# Fitting a minibinder to a bacterial protein-tyrosine-phosphatase

The binder covers a patch of helices and loops on a bacterial protein-tyrosine-phosphatase, where aromatic rings lie beside lysines and exposed backbone. The 69-residue minibinder meets this surface with its second and third helices and the loop between them.

Target sequence: MTKLCFVCHGNICRSPMAEFVMKDLVKKAGLEDEFVIASSAVSAEELGNHVYLPAKKVLKEHGISVGDKHAELLTRRDYDLYDLLIAMDTSNLRNIDRIIRSDPEGKVHLLMSYAGKSASVADPWYTGDFETAYNDIREGCEGLLRSLTQGRK

Starting binder: SRRRRRRRRQMLETIEALKKAKTIREVQALLNKYYIENGGADDEDSEDFVELFKAFQEVLKEVKEREQQ

Structure prediction before any mutation:
């Protein structure tokens, strides 16, 4: 059982997109029962709110539903609960570090590193470009799945 | 119903505010405010949300082009 938590600022755009993209990928790979997949925020400003409508719509265009997902706040206990905490950008990395204080088990990573890139996923809240965020997230999640399933076949 | 009329009034007010928005951030905040206050995910297919989202997309495109100049 591999437990994943995707993290962004508000948990209404990027990290819910990653959560549900990854859920779709593992389901299509026949691995749904081998993963626990969630997402959380480093800020409380959107806590309890639904996935932002443009993010939900871009996912729907690719056949992905978010159900009743509401923004949740990352806690220090989440470090113990999950095997990986996966950030969307370097600001998320810094805020995760502030919340959990240390990463002795090496659980915290940038999503696009799994696609072999040092780039961040740009925040569509500020860019207005949800399709680019989706494409980056999909690429990162595909790389993540490959990394987690390497040697299984 | 009275709730339905209130929602529509708020939707029209939001569209007017969108037309005056200058930044991507303002446009996003206006849509999200209405979305949160008026049903969220459960009401996304309503006639009011569809109309608002269309206006949002039009204004967002215009503002993005201005900020990228």
């Amino acid at each position: 059982m591999t437990k994943l938590c995707f993290v962004c600022h508000g948990n209404i755009c990027r990290s819910p997109m990653a959560e549900f993209v990854m859920k779709d990928l593992v389901k299509k790979a026949g691995l749904e029962d081998e993963f626990v997949i969630a997402s959380s925020a480093v800020s409380a400003e959107e806590l309890g709110n639904h996935v932002y409508l443009p993010a939900k719509k871009v996912l729907k265009e690719h056949g992905i539903s978010v159900g009743d997902k509401h923004a949740e706040l990352l806690t220090r206990r989440d470090y113990d609960l999950y095997d990986l905490l996966i950030a969307m950008d370097t600001s998320n990395l810094r805020n995760i570090d502030r919340i959990i204080r240390s990463d002795p088990e090496g659980k915290v990573h940038l999503l696009m590193s799994y696609a072999g890139k040092s780039a961040s996923v740009a925040d569509p809240w500020y860019t207005g470009d949800f399709e680019t965020a989706y494409n980056d997230i999909r690429e990162g999640c595909e790389g993540l799945l490959r990394s987690l399933t390497q040697g299984r076949k | 119903s009275r709730r339905r009329r209130r929602r529509r009034r708020q939707m029209l007010e939001t569209i007017e505010a969108l037309k005056k928005a200058k930044t991507i951030r303002e446009v996003q905040a206006l849509l999200n405010k209405y979305y949160i206050e008026n049903g969220g995910a459960d009401d996304e297919d309503s006639e009011d949300f569809v109309e608002l989202f269309k206006a949002f997309q039009e204004v967002l495109k215009e503002v993005k082009e201005r900020e990228q100049q």

Every structure and binding outcome here is computed, not measured. Each step mutates the best design so far, and its mutations carry forward only where stated. Residues belong to the binder unless identified as the target's.

## Helix 2 and its neighbours

Step 1 combines p.Asn32Met, p.Glu44Tyr and p.Phe53Asp. Asn32 in helix 2 rests against target Tyr52 and Trp125, Glu44 in the loop forms a salt bridge with target Lys56, and Phe53 in helix 3 covers target Leu53, Pro54 and Lys57. Are these mutations likely to hurt the interaction?

Prediction: Yes, they likely hurt it. No reliable bound arrangement emerges. Losing the salt bridge or putting a charge against nonpolar surface could each contribute.

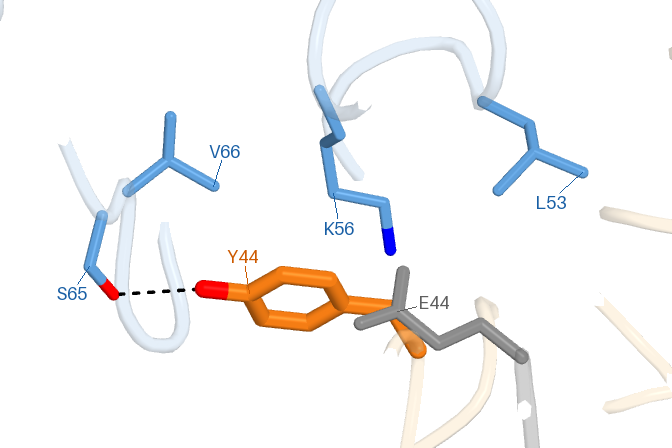
The p.Glu44Tyr site, with the old side chain gray, the new one orange, and target residues including Leu53 and Lys56 blue. The close-ups each come from a single predicted structure, whose polar contacts are dashed; the text follows the consensus of the predictions, so the two can differ.

Step 2 shortens Ile36, which leans on target Asn49 from helix 2. Following p.Ile36Val, how does the binder compare with the best design so far?

Prediction: It binds comparably. Valine only grazes target Asn49, suggesting that isoleucine's extra carbon contributes little.

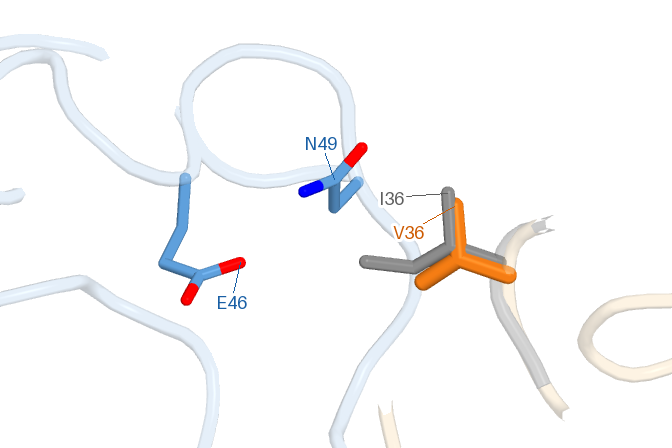
The p.Ile36Val site beside target Glu46 and Asn49.

Step 3 introduces p.Leu31Phe, p.Tyr35Phe and p.Leu60Phe. In helix 2, Leu31 touches target Tyr52 and Pro54, while Tyr35 meets target His50, Tyr52 and Leu53 and hydrogen-bonds to the backbone of target Val51. Leu60 in helix 3 touches target Gly128. Does binding go up, go down or stay flat?

Prediction: Down. The binder has no convincing placement, perhaps because the new rings crowd spaces that fit leucine.

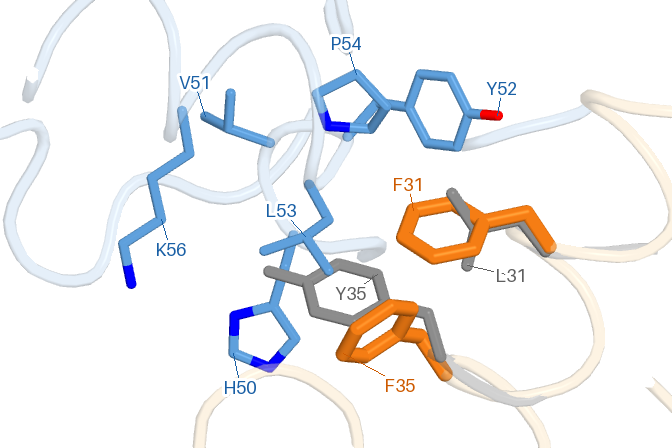
The p.Tyr35Phe and p.Leu31Phe mutations overlaid on the earlier pose, near target His50 through Pro54.

Step 4 makes p.Ile24Arg, p.Ile36Gln and p.Ala41Leu. Ile24 in helix 2 sits against target Tyr126 and Thr127, Ile36 meets target Asn49, and the loop backbone at Ala41 hydrogen-bonds to target Lys56. What is the expected outcome?

Prediction: Probably diminished binding. The modelled complex is uncertain, and no single mutation can be blamed.

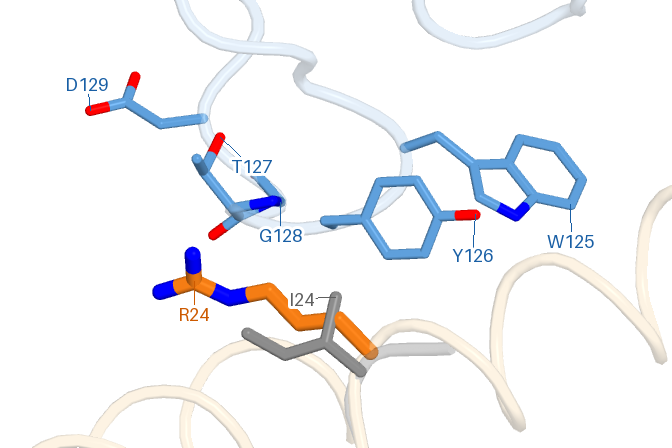
The p.Ile24Arg mutation overlaid on the earlier pose, near target Tyr126 and Thr127.

Step 5 applies p.Ile36Asn, replacing the nonpolar contact with target Asn49 by a short amide. Is this likely to hurt the interaction?

Prediction: No, it should help greatly, and this becomes the best design so far. Asn36 still touches target Asn49 and adds a hydrogen bond to the backbone of target His50, which probably suits a polar partner. Elsewhere, Lys64 gains a hydrogen bond to the backbone of target Gly128, while Gln28 and Tyr35 lose theirs to target Trp125 and Val51, respectively.

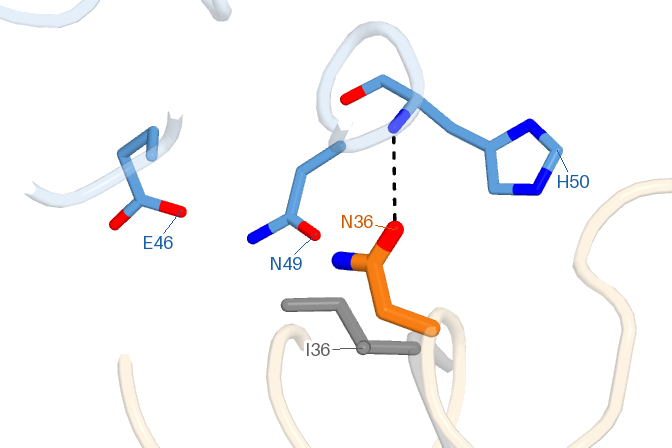
The p.Ile36Asn site beside target Glu46, Asn49 and His50.

## Around target Tyr52, Trp125 and Tyr126

Step 6 puts a charge where Ile24 meets target Tyr126 and Thr127. Following p.Ile24Glu, how does the binder compare with the best design so far?

Prediction: It binds far worse. No dependable pose remains. A carboxylate is costly to strip of water, and this aromatic surface probably offers little in return.

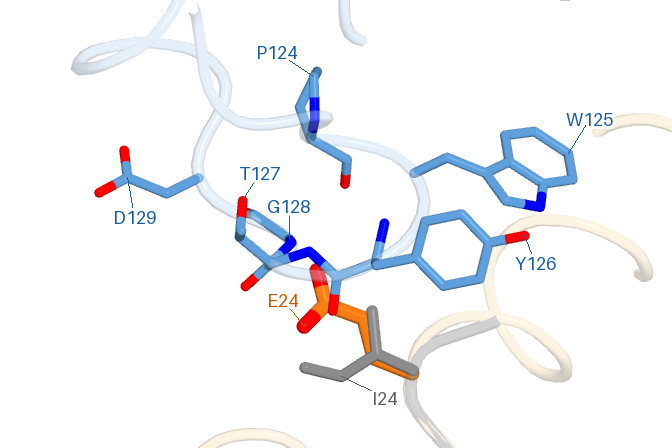
The p.Ile24Glu mutation overlaid on the earlier pose, near target Tyr126, Thr127 and Asp129.

Step 7, p.Ile24Leu, moves the branch of that same side chain beside target Tyr126 and Thr127. Is binding up, down or flat?

Prediction: Down. Leucine keeps target Thr127 but loses target Tyr126. Lys64 loses its bond to target Gly128, although Gln28 regains its bond to target Trp125. Shape seems to matter here as well as hydrophobicity.

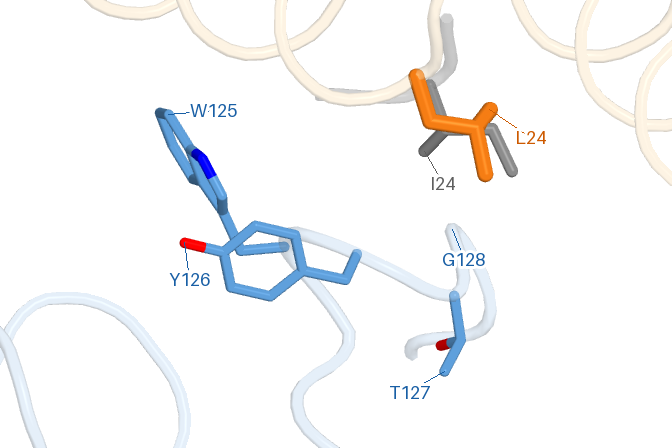
The p.Ile24Leu site beside target Tyr126 and Thr127.

Step 8 combines p.Gln28Met, p.Ala41Lys and p.Leu60Val. Gln28 in helix 2 nestles against target Tyr52 and Trp125, hydrogen-bonding to that tyrosine and the backbone of target Pro124. Ala41 and Leu60 now just brush target Lys56 and Gly128, respectively. What outcome should we expect?

Prediction: Probably greatly diminished binding. Met28 touches target Trp125 and Phe130 without hydrogen bonds, Lys41 finds no lasting partner, and Val60 meets target Gly128. The binder shifts, and Ile24 and Arg25 lose target Tyr126. The missing amide may have anchored the helix.

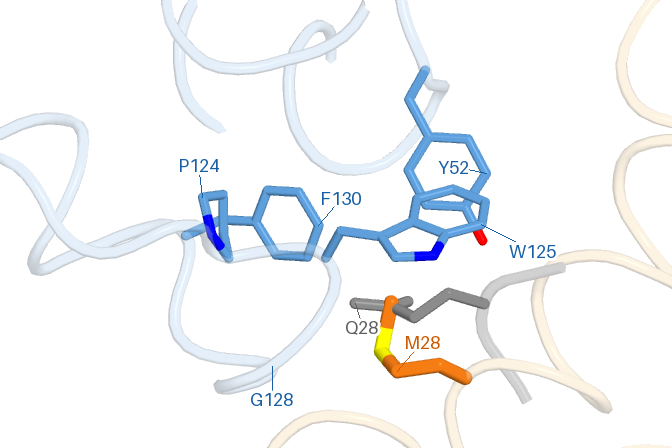
The p.Gln28Met site among target Tyr52, Pro124, Trp125 and Phe130.

Step 9 makes p.Gln28Val, p.Tyr35His and p.Ala41Thr. Gln28 bonds to target Tyr52 and Pro124, Tyr35 lies against target His50 and Leu53, and Ala41 skims target Lys56. Is the interaction likely to suffer?

Prediction: Yes, severely. Val28 makes only glancing contacts and Thr41 none that persist. His35 meets target Tyr52 and Leu53, bonding to the latter's backbone, but the pose shifts. Losing the amide at position 28 is again a plausible cause, though not an isolated one.

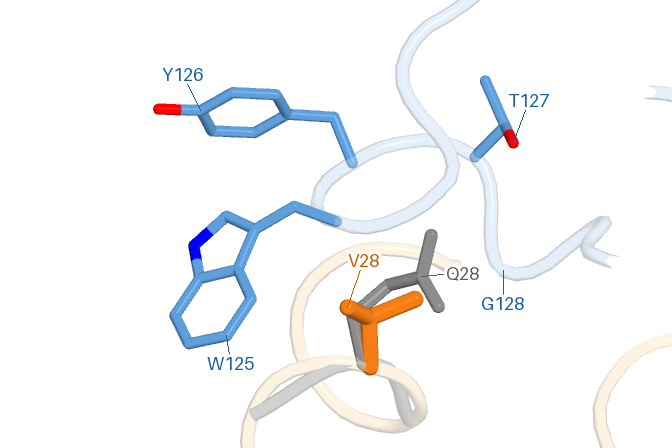
The p.Gln28Val site near target Trp125 through Gly128, with the old binder overlaid on the new pose.

Step 10 concerns Asn32, which now hydrogen-bonds to target Glu46 while touching target Tyr52 and Trp125. Following p.Asn32Met alone, how does the binder compare with the best design so far?

Prediction: It binds far worse. The binder cannot be placed with confidence. Methionine is longer and cannot donate that hydrogen bond, so this site probably needs a compact polar group.

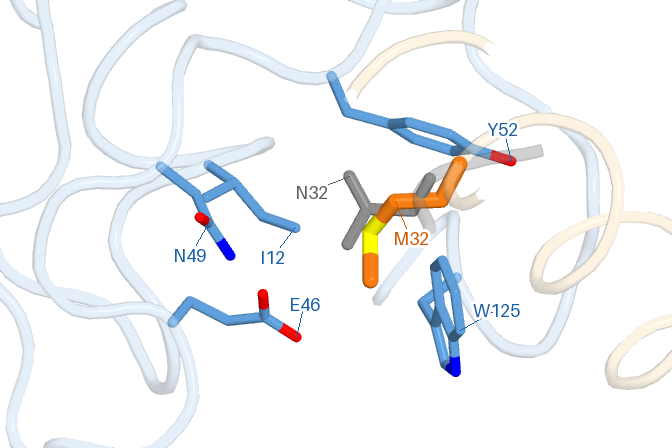
The p.Asn32Met site among target Glu46, Tyr52 and Trp125.

Step 11 brings p.Arg25Gln, p.Gln28Asn and p.Gly39Tyr. Arg25 in helix 2 lies along target Trp125 and Tyr126, Gln28 bonds to target Tyr52 and Pro124, and Gly39 in the loop hardly reaches target His50. Up, down or flat?

Prediction: Up, and all three mutations join p.Ile36Asn in the best design so far. Gln25 keeps target Tyr126. Asn28 retains the bonds to target Tyr52 and switches backbone partner from target Pro124 to target Trp125. Tyr39 settles against target His50 as Tyr35 leaves it. The shorter amide or the added ring may help, but their effects cannot be separated.

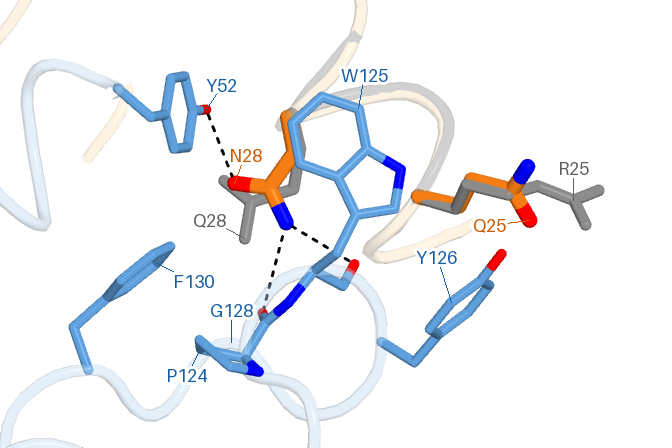
The p.Gln28Asn and p.Arg25Gln sites near target Tyr52, Trp125 and Tyr126.

## Helix 3 and the adjoining face of helix 2

Step 12 combines p.Asn32Thr, p.Asn36Ser and p.Phe53Asp. The asparagines bond to target Glu46 and His50, respectively, and Phe53 covers target Leu53, Pro54 and Lys57. What is the expected outcome?

Prediction: Probably much weaker binding. No trustworthy complex forms in the model. The shorter hydroxyl side chains may miss the amides' partners, and aspartate may be a poor cover for nonpolar surface.

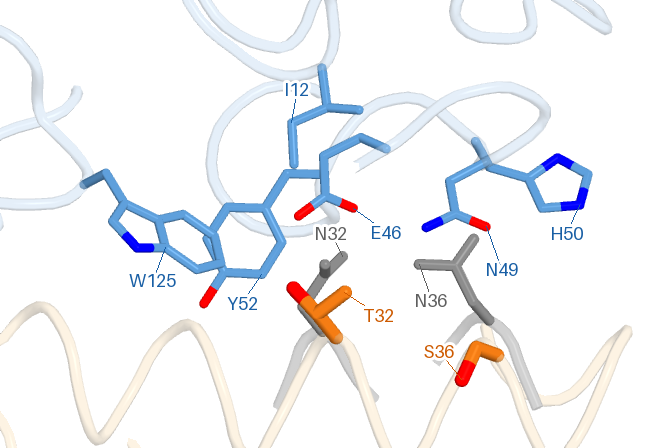
The p.Asn32Thr and p.Asn36Ser mutations overlaid on the earlier pose, near target Glu46, His50 and Tyr52.

Step 13 changes Gln57, a helix 3 residue with no stable target contact. Is p.Gln57Glu likely to hurt the interaction?

Prediction: No, it probably stays the same. Glu57 also lacks a steady partner, which may explain why its charge is tolerated.

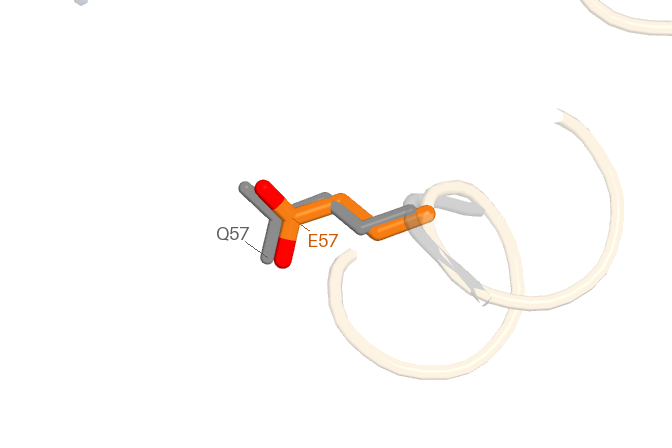
The p.Gln57Glu site, with no target residue close enough to draw.

Step 14 makes p.Gln25Glu, p.Tyr39Phe and p.Phe53Tyr. Gln25 touches target Tyr126, Tyr39 target His50, and Phe53 target Leu53, Pro54 and Lys57. How does this variant compare with the best design so far?

Prediction: It binds comparably. Glu25 touches target Trp125 and Tyr126, Phe39 keeps target His50, and Tyr53 keeps target Leu53 and Lys57 but loses the proline. Both ring positions seem to tolerate having or lacking a hydroxyl.

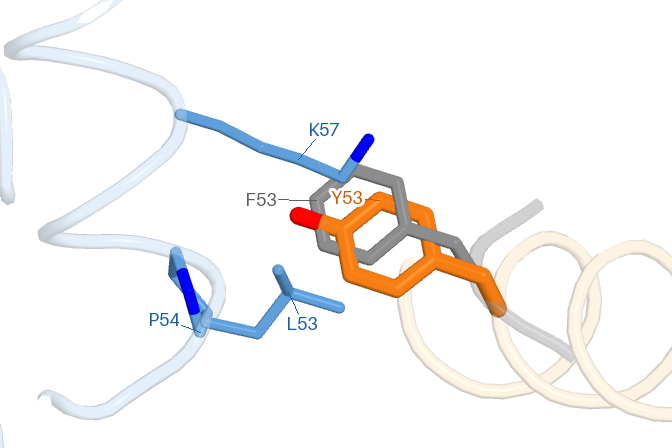
The p.Phe53Tyr site beside target Leu53, Pro54 and Lys57.

## Polar contacts from helix 2 and the loop

Step 15, p.Asn28His, puts a ring where an amide bonds to target Tyr52 and the backbone of target Trp125. Does binding go up, go down or stay flat?

Prediction: Sharply down. His28 keeps those bonds and adds contact with target Phe130, so its own contacts do not explain the drop. Ile24 loses target Thr127 and Lys64 loses target Gly128, hinting that the ring disturbs the nearby fit.

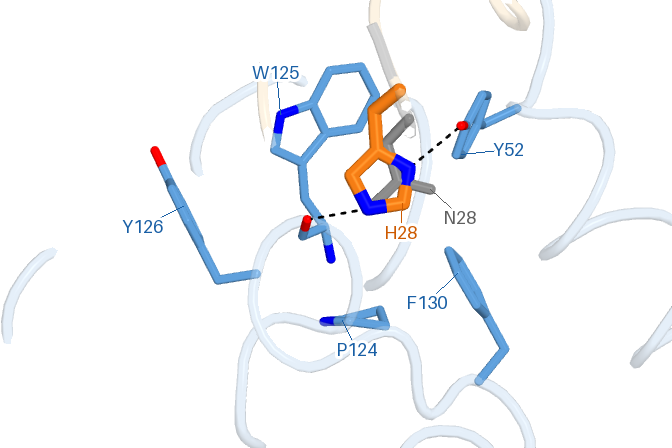
The p.Asn28His site among target Tyr52, Trp125 and Phe130.

Step 16 combines p.Glu13Lys, p.Glu44Asp and p.Lys61Ala. Glu13 in helix 1 and Lys61 in helix 3 have no lasting target contacts. Glu44 rests on target Leu53 and Lys56, forming a salt bridge with the lysine. What should we expect?

Prediction: Probably unchanged binding. Lys13 and Ala61 remain unengaged. Asp44 gives up the packing but keeps the salt bridge, suggesting that charge matters more than length here.

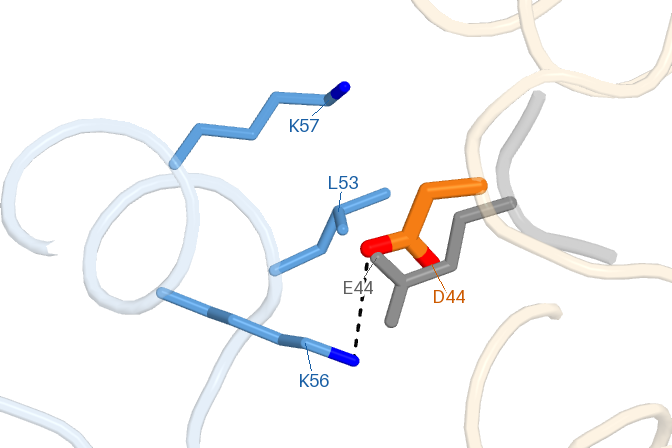
The p.Glu44Asp site beside target Leu53, Lys56 and Lys57.

Step 17 replaces Asn36, which touches target Asn49 and bonds to the backbone of target His50. Is p.Asn36Met likely to hurt the interaction?

Prediction: Yes, greatly. Met36 touches both residues but makes no hydrogen bond, and Asn32 loses its bond to target Glu46. As with isoleucine and valine, nonpolar contact apparently cannot match asparagine's backbone bond.

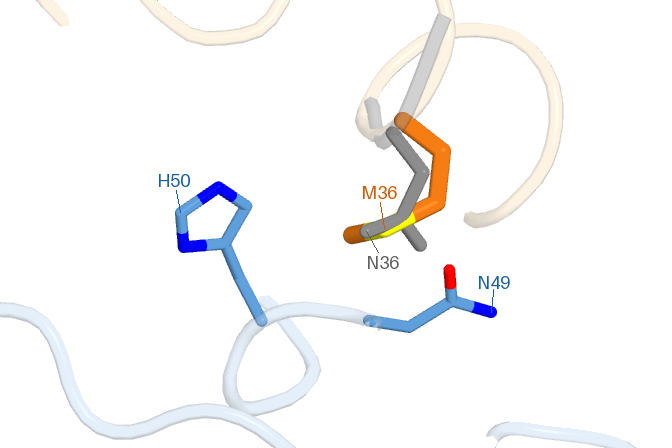
The p.Asn36Met site beside target Asn49 and His50.

## The whole interface

The overall best design comes from step 11 and carries p.Arg25Gln, p.Gln28Asn, p.Ile36Asn and p.Gly39Tyr. It is predicted to bind far better than the starting binder, with a confidently modelled interface.

Final binder: SRRRRRRRRQMLETIEALKKAKTIQEVNALLNKYYNENYGADDEDSEDFVELFKAFQEVLKEVKEREQQ

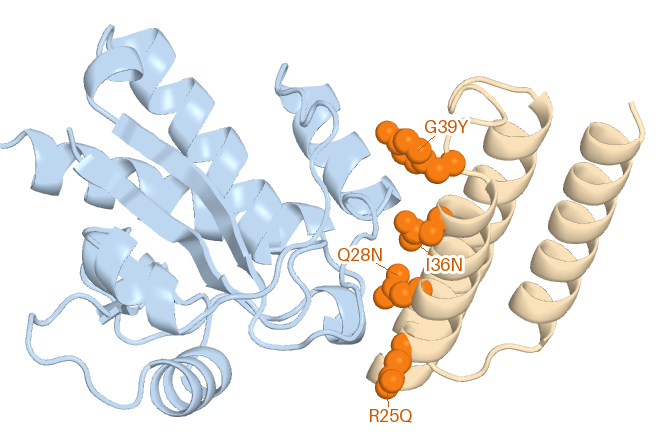
The final complex, with the target pale blue, the binder pale orange, and side chains that differ from the start as orange spheres.

The predictions favor a row of compact amides along helix 2: Asn28 for target Tyr52 and Trp125, Asn32 for target Glu46, and Asn36 for the backbone of target His50. Asn36 has the clearest support, since it improves predicted binding by itself. Beside that row, they favor isoleucine at position 24, against target Tyr126 and Thr127.

Combined mutations suggest, less firmly, aromatic rings at positions 39 and 53 and an acid at position 44 facing target Lys56. Positions 13, 25, 57 and 61 tolerate the charge changes tried. The predictions argue against glutamate or leucine at 24, histidine at 28, and methionine at 32 or 36, and more tentatively against nonpolar residues at 28 and aspartate at 53.